The target was an arthropod receptor-type protein kinase: MSSISAQGVVERASAELTKRINGLGLRTSKHHVHSLPNLTVLSLSGCSKVTDDGVELIAENLPRLRSLDLSWCSRITDAALEYIACDLNNLEELTLDRCVHITDIGVGYISTMVSLSALFLRWCSQLRDFGLQHLCVMRSLQVLSVAGCPLLTSSGLSSLIQLRHLHELELTNCPGTSRELFDYLREHLPRCLIIE

The starting antibody Fv, numbered sequentially along each chain, was: VH: QVQLVQSGAEVKKPGSSVKVSCKASGYTFTKYGISWVRQAPGQGLEWIGGINPKFGVANYNAKFQGRVTITVDKSTTTAYMELSSLRSEDTAVYFCARLPEGPFYNYMEVWGQGTTVTVSS VL: DIQMTQSPSSLSASVGDRVTITCKASQSIVKRLAWYQQKPGKAPKFLIYAASNLQSGVPDRFSGSGSGTDFTLTISSLQPEDFATYFCQQYFAYPSTFGQGTKLEIK

Modelled complex:
Amino acid sequence: MSSISAQGVVERASAELTKRINGLGLRTSKHHVHSLPNLTVLSLSGCSKVTDDGVELIAENLPRLRSLDLSWCSRITDAALEYIACDLNNLEELTLDRCVHITDIGVGYISTMVSLSALFLRWCSQLRDFGLQHLCVMRSLQVLSVAGCPLLTSSGLSSLIQLRHLHELELTNCPGTSRELFDYLREHLPRCLIIE
Amino acid sequence: QVQLVQSGAEVKKPGSSVKVSCKASGYTFTKYGISWVRQAPGQGLEWIGGINPKFGVANYNAKFQGRVTITVDKSTTTAYMELSSLRSEDTAVYFCARLPEGPFYNYMEVWGQGTTVTVSS
Amino acid sequence: DIQMTQSPSSLSASVGDRVTITCKASQSIVKRLAWYQQKPGKAPKFLIYAASNLQSGVPDRFSGSGSGTDFTLTISSLQPEDFATYFCQQYFAYPSTFGQGTKLEIK
Repeated sequence: MSSISAQGVVERASAELTKRINGLGLRTSKHHVHSLPNLTVLSLSGCSKVTDDGVELIAENLPRLRSLDLSWCSRITDAALEYIACDLNNLEELTLDRCVHITDIGVGYISTMVSLSALFLRWCSQLRDFGLQHLCVMRSLQVLSVAGCPLLTSSGLSSLIQLRHLHELELTNCPGTSRELFDYLREHLPRCLIIE
Repeated sequence: QVQLVQSGAEVKKPGSSVKVSCKASGYTFTKYGISWVRQAPGQGLEWIGGINPKFGVANYNAKFQGRVTITVDKSTTTAYMELSSLRSEDTAVYFCARLPEGPFYNYMEVWGQGTTVTVSS
Repeated sequence: DIQMTQSPSSLSASVGDRVTITCKASQSIVKRLAWYQQKPGKAPKFLIYAASNLQSGVPDRFSGSGSGTDFTLTISSLQPEDFATYFCQQYFAYPSTFGQGTKLEIK
């Protein structure tokens, strides 16, 4: 039940941002309004009512975010990821665990984020090998999880050797993995902790 | 020199199958993906599918899934595309192409010469 | 599937002309677009990747631009050997798809 309480707080926070834009919230929280654009960490984990439009407002109004957690935000789609990629230029960590409606298209948008160093895509049920190929251009990426992604194969996962700065890769519960793949990844990424 | 040489033209009856070969040379076969594309007469290009030769895992355009099988033979550095249950609409030139190094960059750097497949009753 | 629409479908021009061919995607493909040249009876020839990067050996009169949904291929001074059909391809989303082609005829 605490995650439901956190959802209610986050939904009210989104409403406060909307009121701020319309000018109403500015008078009631003037000092908090001046501090809000400096927010660096935001978790909306478990906030299942958050939509692409809500993410658009967050991205537009919180440009200093370094860490954003949208785990279990089951209503967001690739459009939310486009908004994030366009506006959150300082983002270093993005968590999208169990965002079941994002696809390779959304991952393609995320791949343009040159400052991103940690990306978590656990249980993203629509992510396929083509999405992994998008990630291979992300030279800053150090931590990647695609644990529990059912559609990934050894073919797509083998392309992750292009992430030369990767030092942690979680592949737990990926049915497309094999001993041959793990050996291949360890051979080509010897400094990377591979979590099976 | 990187080269993809395809098997010769085929004339087939409806309901039969065709298997087109693509012999690769001049590079390390397992480092580069292979895609198959077709072009019906006077038409544009249509992606059929591709394969990672290292792991032998193929991906298909859903339009062809169930009728197409893409395979490789590492010992002969040859890729194959087999299309079954042929119809007159399958009349086309079939191309193999090598992708950039690494799987699935999906633009196609080097192309085979094409194999004409004609399906007629 | 992402639809790729080219304009014009055909075009006649003289040697030395500047020619522009456009390609429009049904949704953003960022810059994951390639251009190909195909002469009659031949396989396509790869020209450009990532919207604007020329492949080695392609004459510098060819250039590409665009991002998102709208892309162009430009030939700055048309040569007789540029008679061909030109195709764009998106490689952003599965399945990869091509424009219908633009036939360039030289007067």

Every structure and binding verdict here came from computation, and none from experiment.

The first mutant made the light-chain change A93M in CDR-L3, where alanine rested against target Ile105. Carrying it, the antibody was predicted to bind far more weakly than the incumbent, the starting design. No reliable pose emerged, perhaps because the site had little room for methionine.

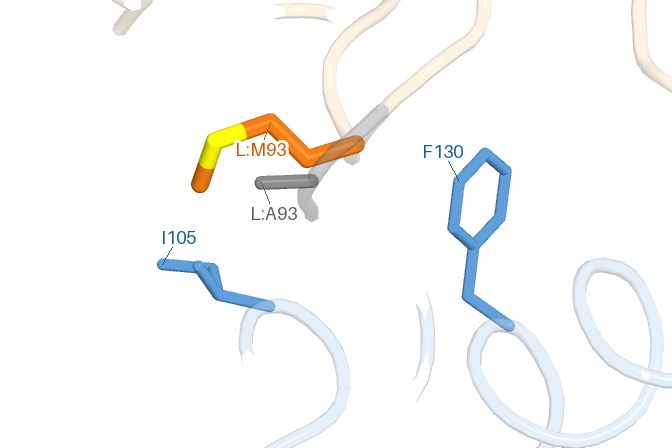
Light-chain A93M is shown with the old side chain in gray, the new in orange, and target Ile105 and Phe130 in blue. These views use one predicted model apiece and draw its polar contacts as dashes; some don't hold up in repeat predictions, and the text doesn't count them.

Heavy-chain F55M replaced a CDR-H2 ring nestled against the target's helical residues Ser154, Ser158, Glu180, Leu181 and Tyr184. In modelled binding, this mutant was far inferior to the incumbent. It could not be placed with confidence, suggesting that a flexible side chain was a poor substitute for a flat, rigid ring.

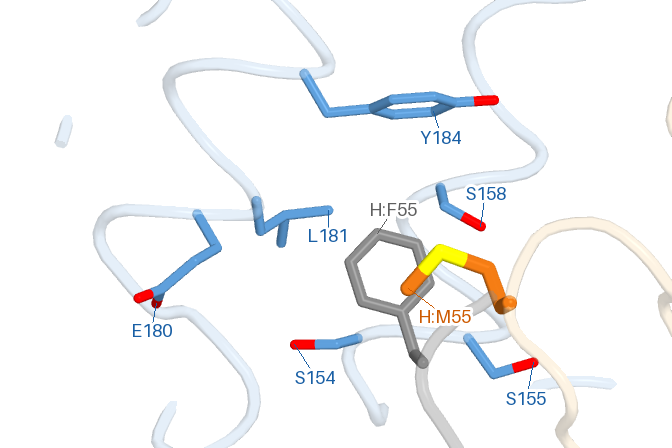
Heavy-chain F55M is shown with target Ser154, Ser158, Leu181 and Tyr184.

Light-chain F92W enlarged a CDR-L3 residue that lay against target Ile105, Gly108, Tyr109 and His134 and hydrogen-bonded to His134 through its backbone. With tryptophan present, the antibody's hold was expected to loosen. The new ring kept the other contacts but lost target Ile105, so it probably fitted this surface less closely.

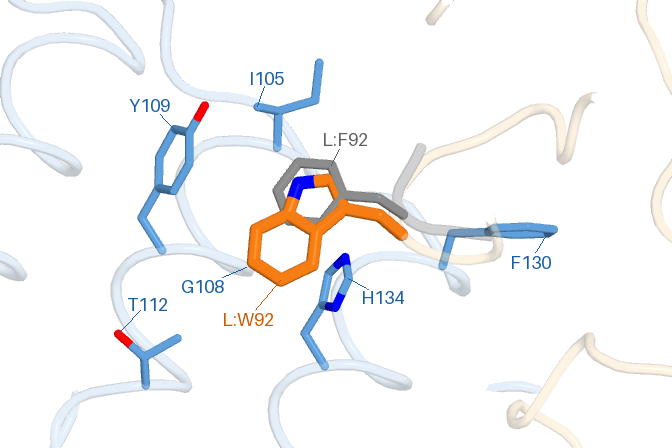
Light-chain F92W is shown with target Ile105, Gly108, Tyr109 and His134.

Heavy-chain G102H added a side chain in CDR-H3, where glycine only grazed target Gln162. Predicted affinity showed no real departure from the incumbent, which stayed. Histidine leaned on target Gln162 and hydrogen-bonded to it, but heavy-chain Tyr105 lost its backbone bond to target Gln133, possibly cancelling the gain.

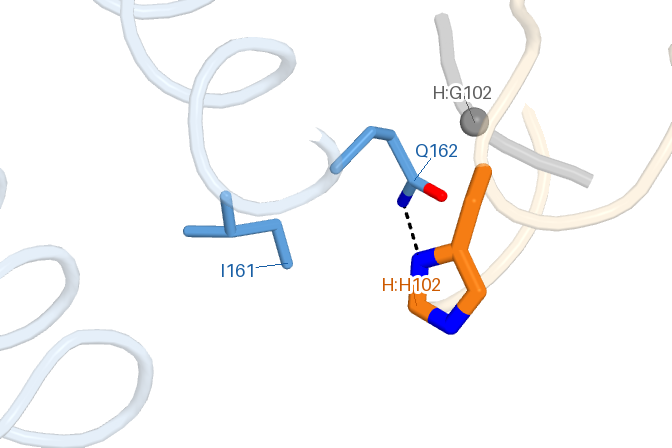
Heavy-chain G102H is shown with target Ile161 and Gln162.

The next mutant paired heavy-chain F55S, at the ring beside target Leu181 and Tyr184, with light-chain Y94H, at a CDR-L3 tyrosine resting on target Phe130. Carrying both, the antibody was computed to be a far weaker binder than the incumbent. It had no dependable pose. Losing the heavy-chain ring was a plausible cause, given F55M, but the histidine's share was unknown.

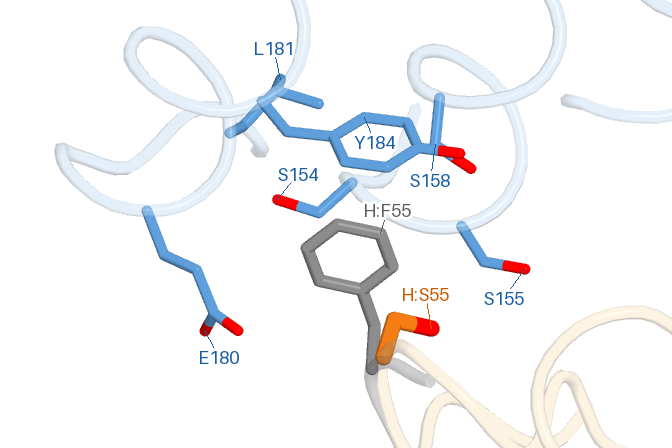
Heavy-chain F55S is laid onto the earlier design's pose beside target Ser158, Leu181 and Tyr184.

Heavy-chain Y105F removed the hydroxyl from a CDR-H3 residue whose backbone hydrogen-bonded to target Gln133. In predicted binding, the mutant was about on par with the incumbent and was not kept. The bond survived, as it needed no side-chain hydroxyl.

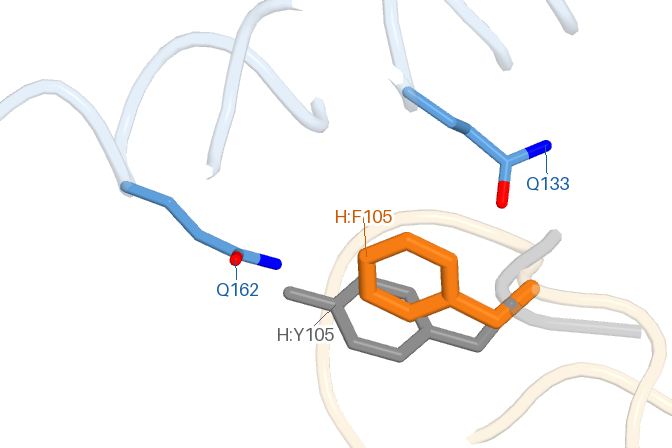
Heavy-chain Y105F is shown with target Gln133 and Gln162.

Heavy-chain F104T altered the neighbouring residue, which touched target Gln133 and also bonded to it through its backbone. With threonine present, the hold was predicted to tighten, and this mutant became the incumbent. Threonine merely brushed target Ser155. Heavy-chain Asn52 lost its bond to that serine's backbone, and heavy-chain Lys54 its salt bridge to target Glu180. These contacts did not explain the gain.

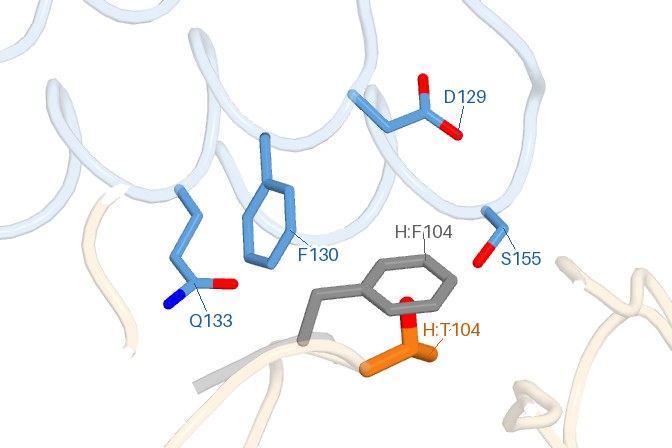
Heavy-chain F104T is shown with target Asp129, Phe130, Gln133 and Ser155.

Light-chain Q27L and V30S came together in CDR-L1. The glutamine had skimmed target Ile105 and Tyr109, while the valine sat against target Tyr109 and Thr112. Computed affinity declined steeply from the incumbent. No trustworthy pose remained. Replacing a nonpolar contact with a small polar group may have hurt, though neither change was tested alone.

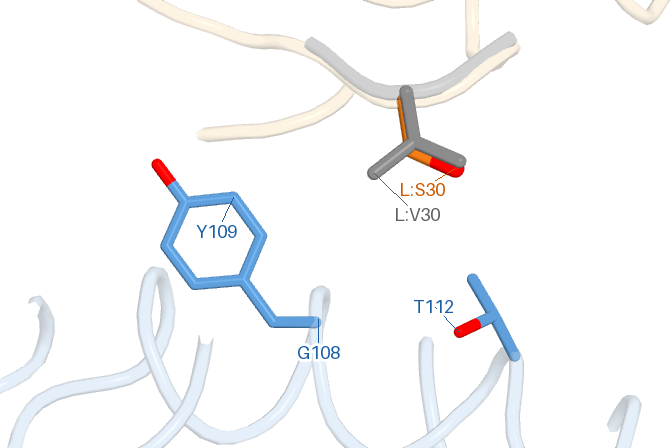
Light-chain V30S is laid onto the earlier design's pose beside target Gly108, Tyr109 and Thr112.

Heavy-chain P103N replaced a CDR-H3 proline that by now rested on target Gln133. Carrying it, the antibody was predicted to bind more strongly than the incumbent, and the change joined F104T. Asparagine kept that contact, while the backbone of heavy-chain Gly102 gained hydrogen bonds to target Ser159 and Gln162. The salt bridge of heavy-chain Lys54 returned, although light-chain Ser28 lost contact with target Tyr109. Removing proline's constraint probably let the loop settle against these polar residues.

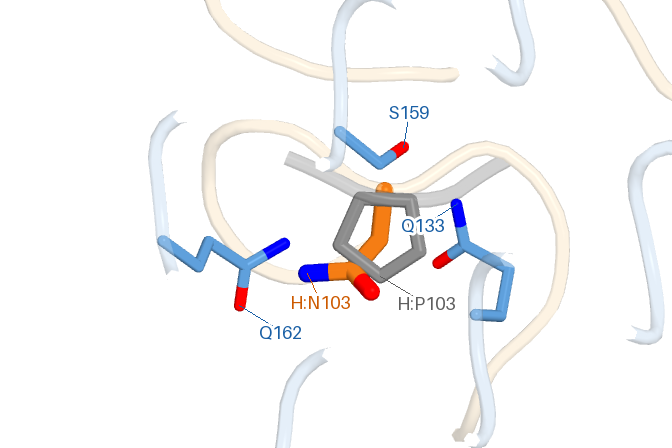
Heavy-chain P103N is shown with target Gln133, Ser159 and Gln162.

Heavy-chain F55Y added a hydroxyl to the ring lying against target Ser154, Ser155, Ser158, Glu180, Leu181 and Tyr184. In modelled binding, the mutant was far inferior to the incumbent. Tyrosine retained only the serine contacts, and light-chain Arg32 lost its bond to the backbone of target His134. The site apparently could not accommodate the extra polar tip.

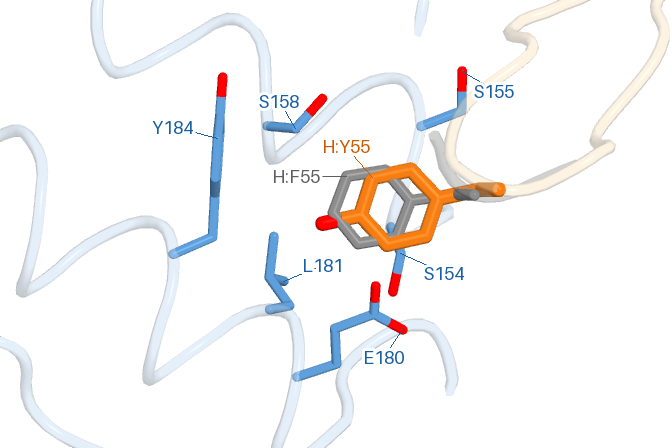
Heavy-chain F55Y is shown with target Ser158, Glu180, Leu181 and Tyr184.

Another mutant combined heavy-chain N106G, at a CDR-H3 residue scarcely reaching target Gln133, with light-chain Y94E, at the tyrosine on target Phe130. With both present, the hold was expected to tighten, and both passed into the new incumbent. Glycine made no lasting contact. Glutamate still touched target Phe130 and formed a salt bridge with target Arg128, despite the like charge of target Asp104 nearby. Heavy-chain Asn103 gained a bond to target Gln162, and heavy-chain Lys54 again lost its salt bridge. The new charge pair, a freer loop or both may have helped.

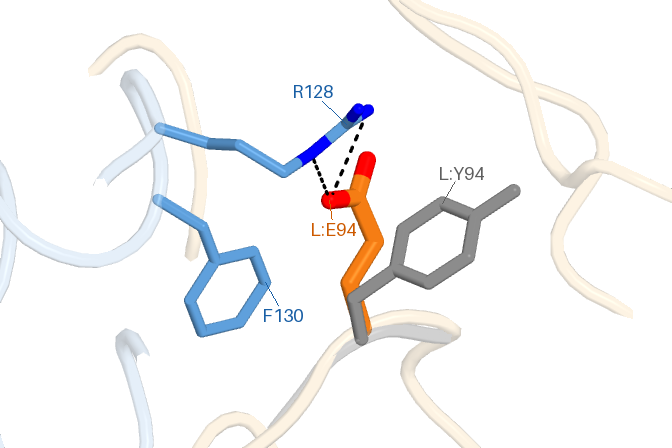
Light-chain Y94E is shown with target Arg128 and Phe130.

Light-chain Q27M and A93W both lay near target Ile105, which the glutamine grazed and the alanine rested on. Predicted affinity declined from the incumbent. Both new side chains pressed against that isoleucine, and tryptophan also reached target Asp104. The added contacts did not account for the decline, although A93M had already hinted that bulk was unwelcome there.

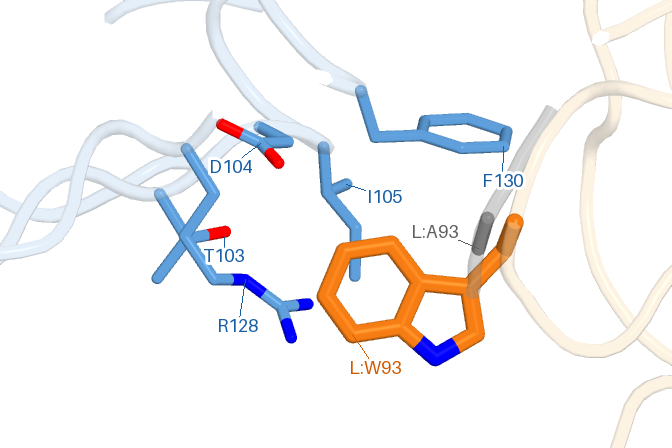
Light-chain A93W is shown with target Asp104, Ile105, Arg128 and Phe130.

Heavy-chain G102M was paired with light-chain F92N. The glycine's backbone had bonded to target Ser159 and Gln162, and the phenylalanine had covered target Ile105, Gly108, Tyr109 and His134. Carrying both changes, the antibody was modelled as a weaker binder than the incumbent. Methionine touched target Ile161 and Gln162 but lost the Ser159 bond, while asparagine kept only the backbone bond to target His134. Light-chain Arg32 gained contact with target Gly108, and light-chain Val30 lost target Thr112. Either the missing ring or the missing bond could have been costly.

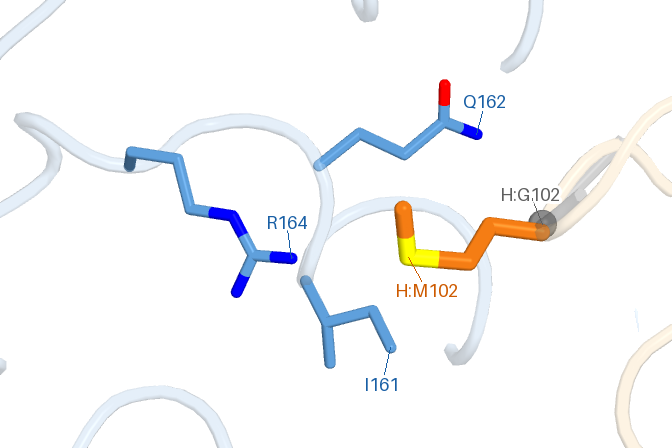
Heavy-chain G102M is shown with target Ile161, Gln162 and Arg164.

Light-chain V30G removed the side chain lying against target Tyr109 and Thr112. In computed binding, the mutant was far inferior to the incumbent. Glycine made no persistent contact, and the return of the heavy-chain Lys54 salt bridge did not compensate. The valine's small nonpolar contact therefore seemed important.

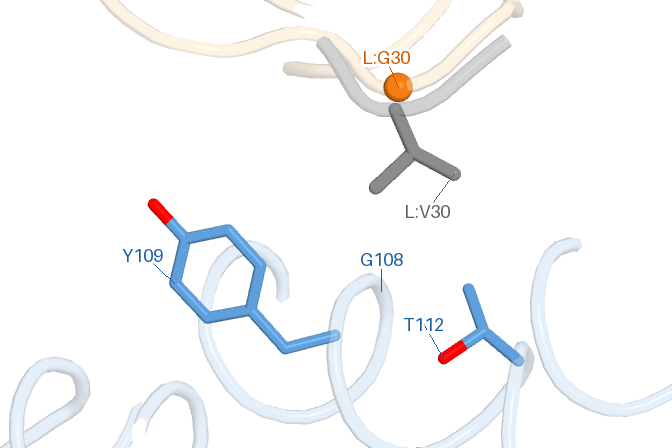
Light-chain V30G is shown with target Gly108, Tyr109 and Thr112.

The best design carried heavy-chain P103N, F104T and N106G with light-chain Y94E. It had a confidently modelled interface and was predicted to bind far better than the start. Its sequence was: VH: QVQLVQSGAEVKKPGSSVKVSCKASGYTFTKYGISWVRQAPGQGLEWIGGINPKFGVANYNAKFQGRVTITVDKSTTTAYMELSSLRSEDTAVYFCARLPEGNTYGYMEVWGQGTTVTVSS VL: DIQMTQSPSSLSASVGDRVTITCKASQSIVKRLAWYQQKPGKAPKFLIYAASNLQSGVPDRFSGSGSGTDFTLTISSLQPEDFATYFCQQYFAEPSTFGQGTKLEIK

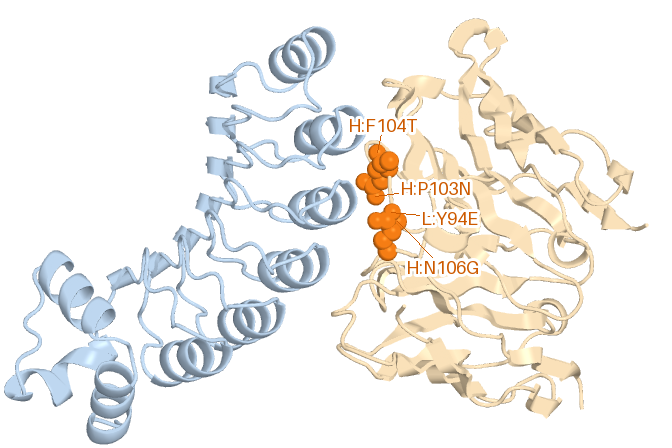
The final complex is shown with the target in pale blue, the antibody in pale orange, and side chains differing from the start as orange spheres.

The predictions favored closely fitted nonpolar side chains on two helical patches. Heavy-chain Phe55 met target Leu181, Tyr184 and the nearby serines, while light-chain Val30 and Phe92 covered the surface around target Tyr109, with a small light-chain Ala93 beside target Ile105. Hydrogen bonds from heavy-chain Asn52 to target Ser155 and Ser158, and from light-chain Arg32 to target Ser111 and His134, accompanied these patches, though neither residue was varied.

In heavy-chain CDR-H3, the predictions favored small or polar residues, with Gly102, Asn103 and Thr104 offering hydrogen bonds to target Gln133, Ser159 and Gln162. They also favored an acidic light-chain Glu94 facing target Arg128, at least alongside heavy-chain Gly106. They argued against replacing either anchoring phenylalanine, even with another aromatic, stripping light-chain Val30, or enlarging light-chain Ala93.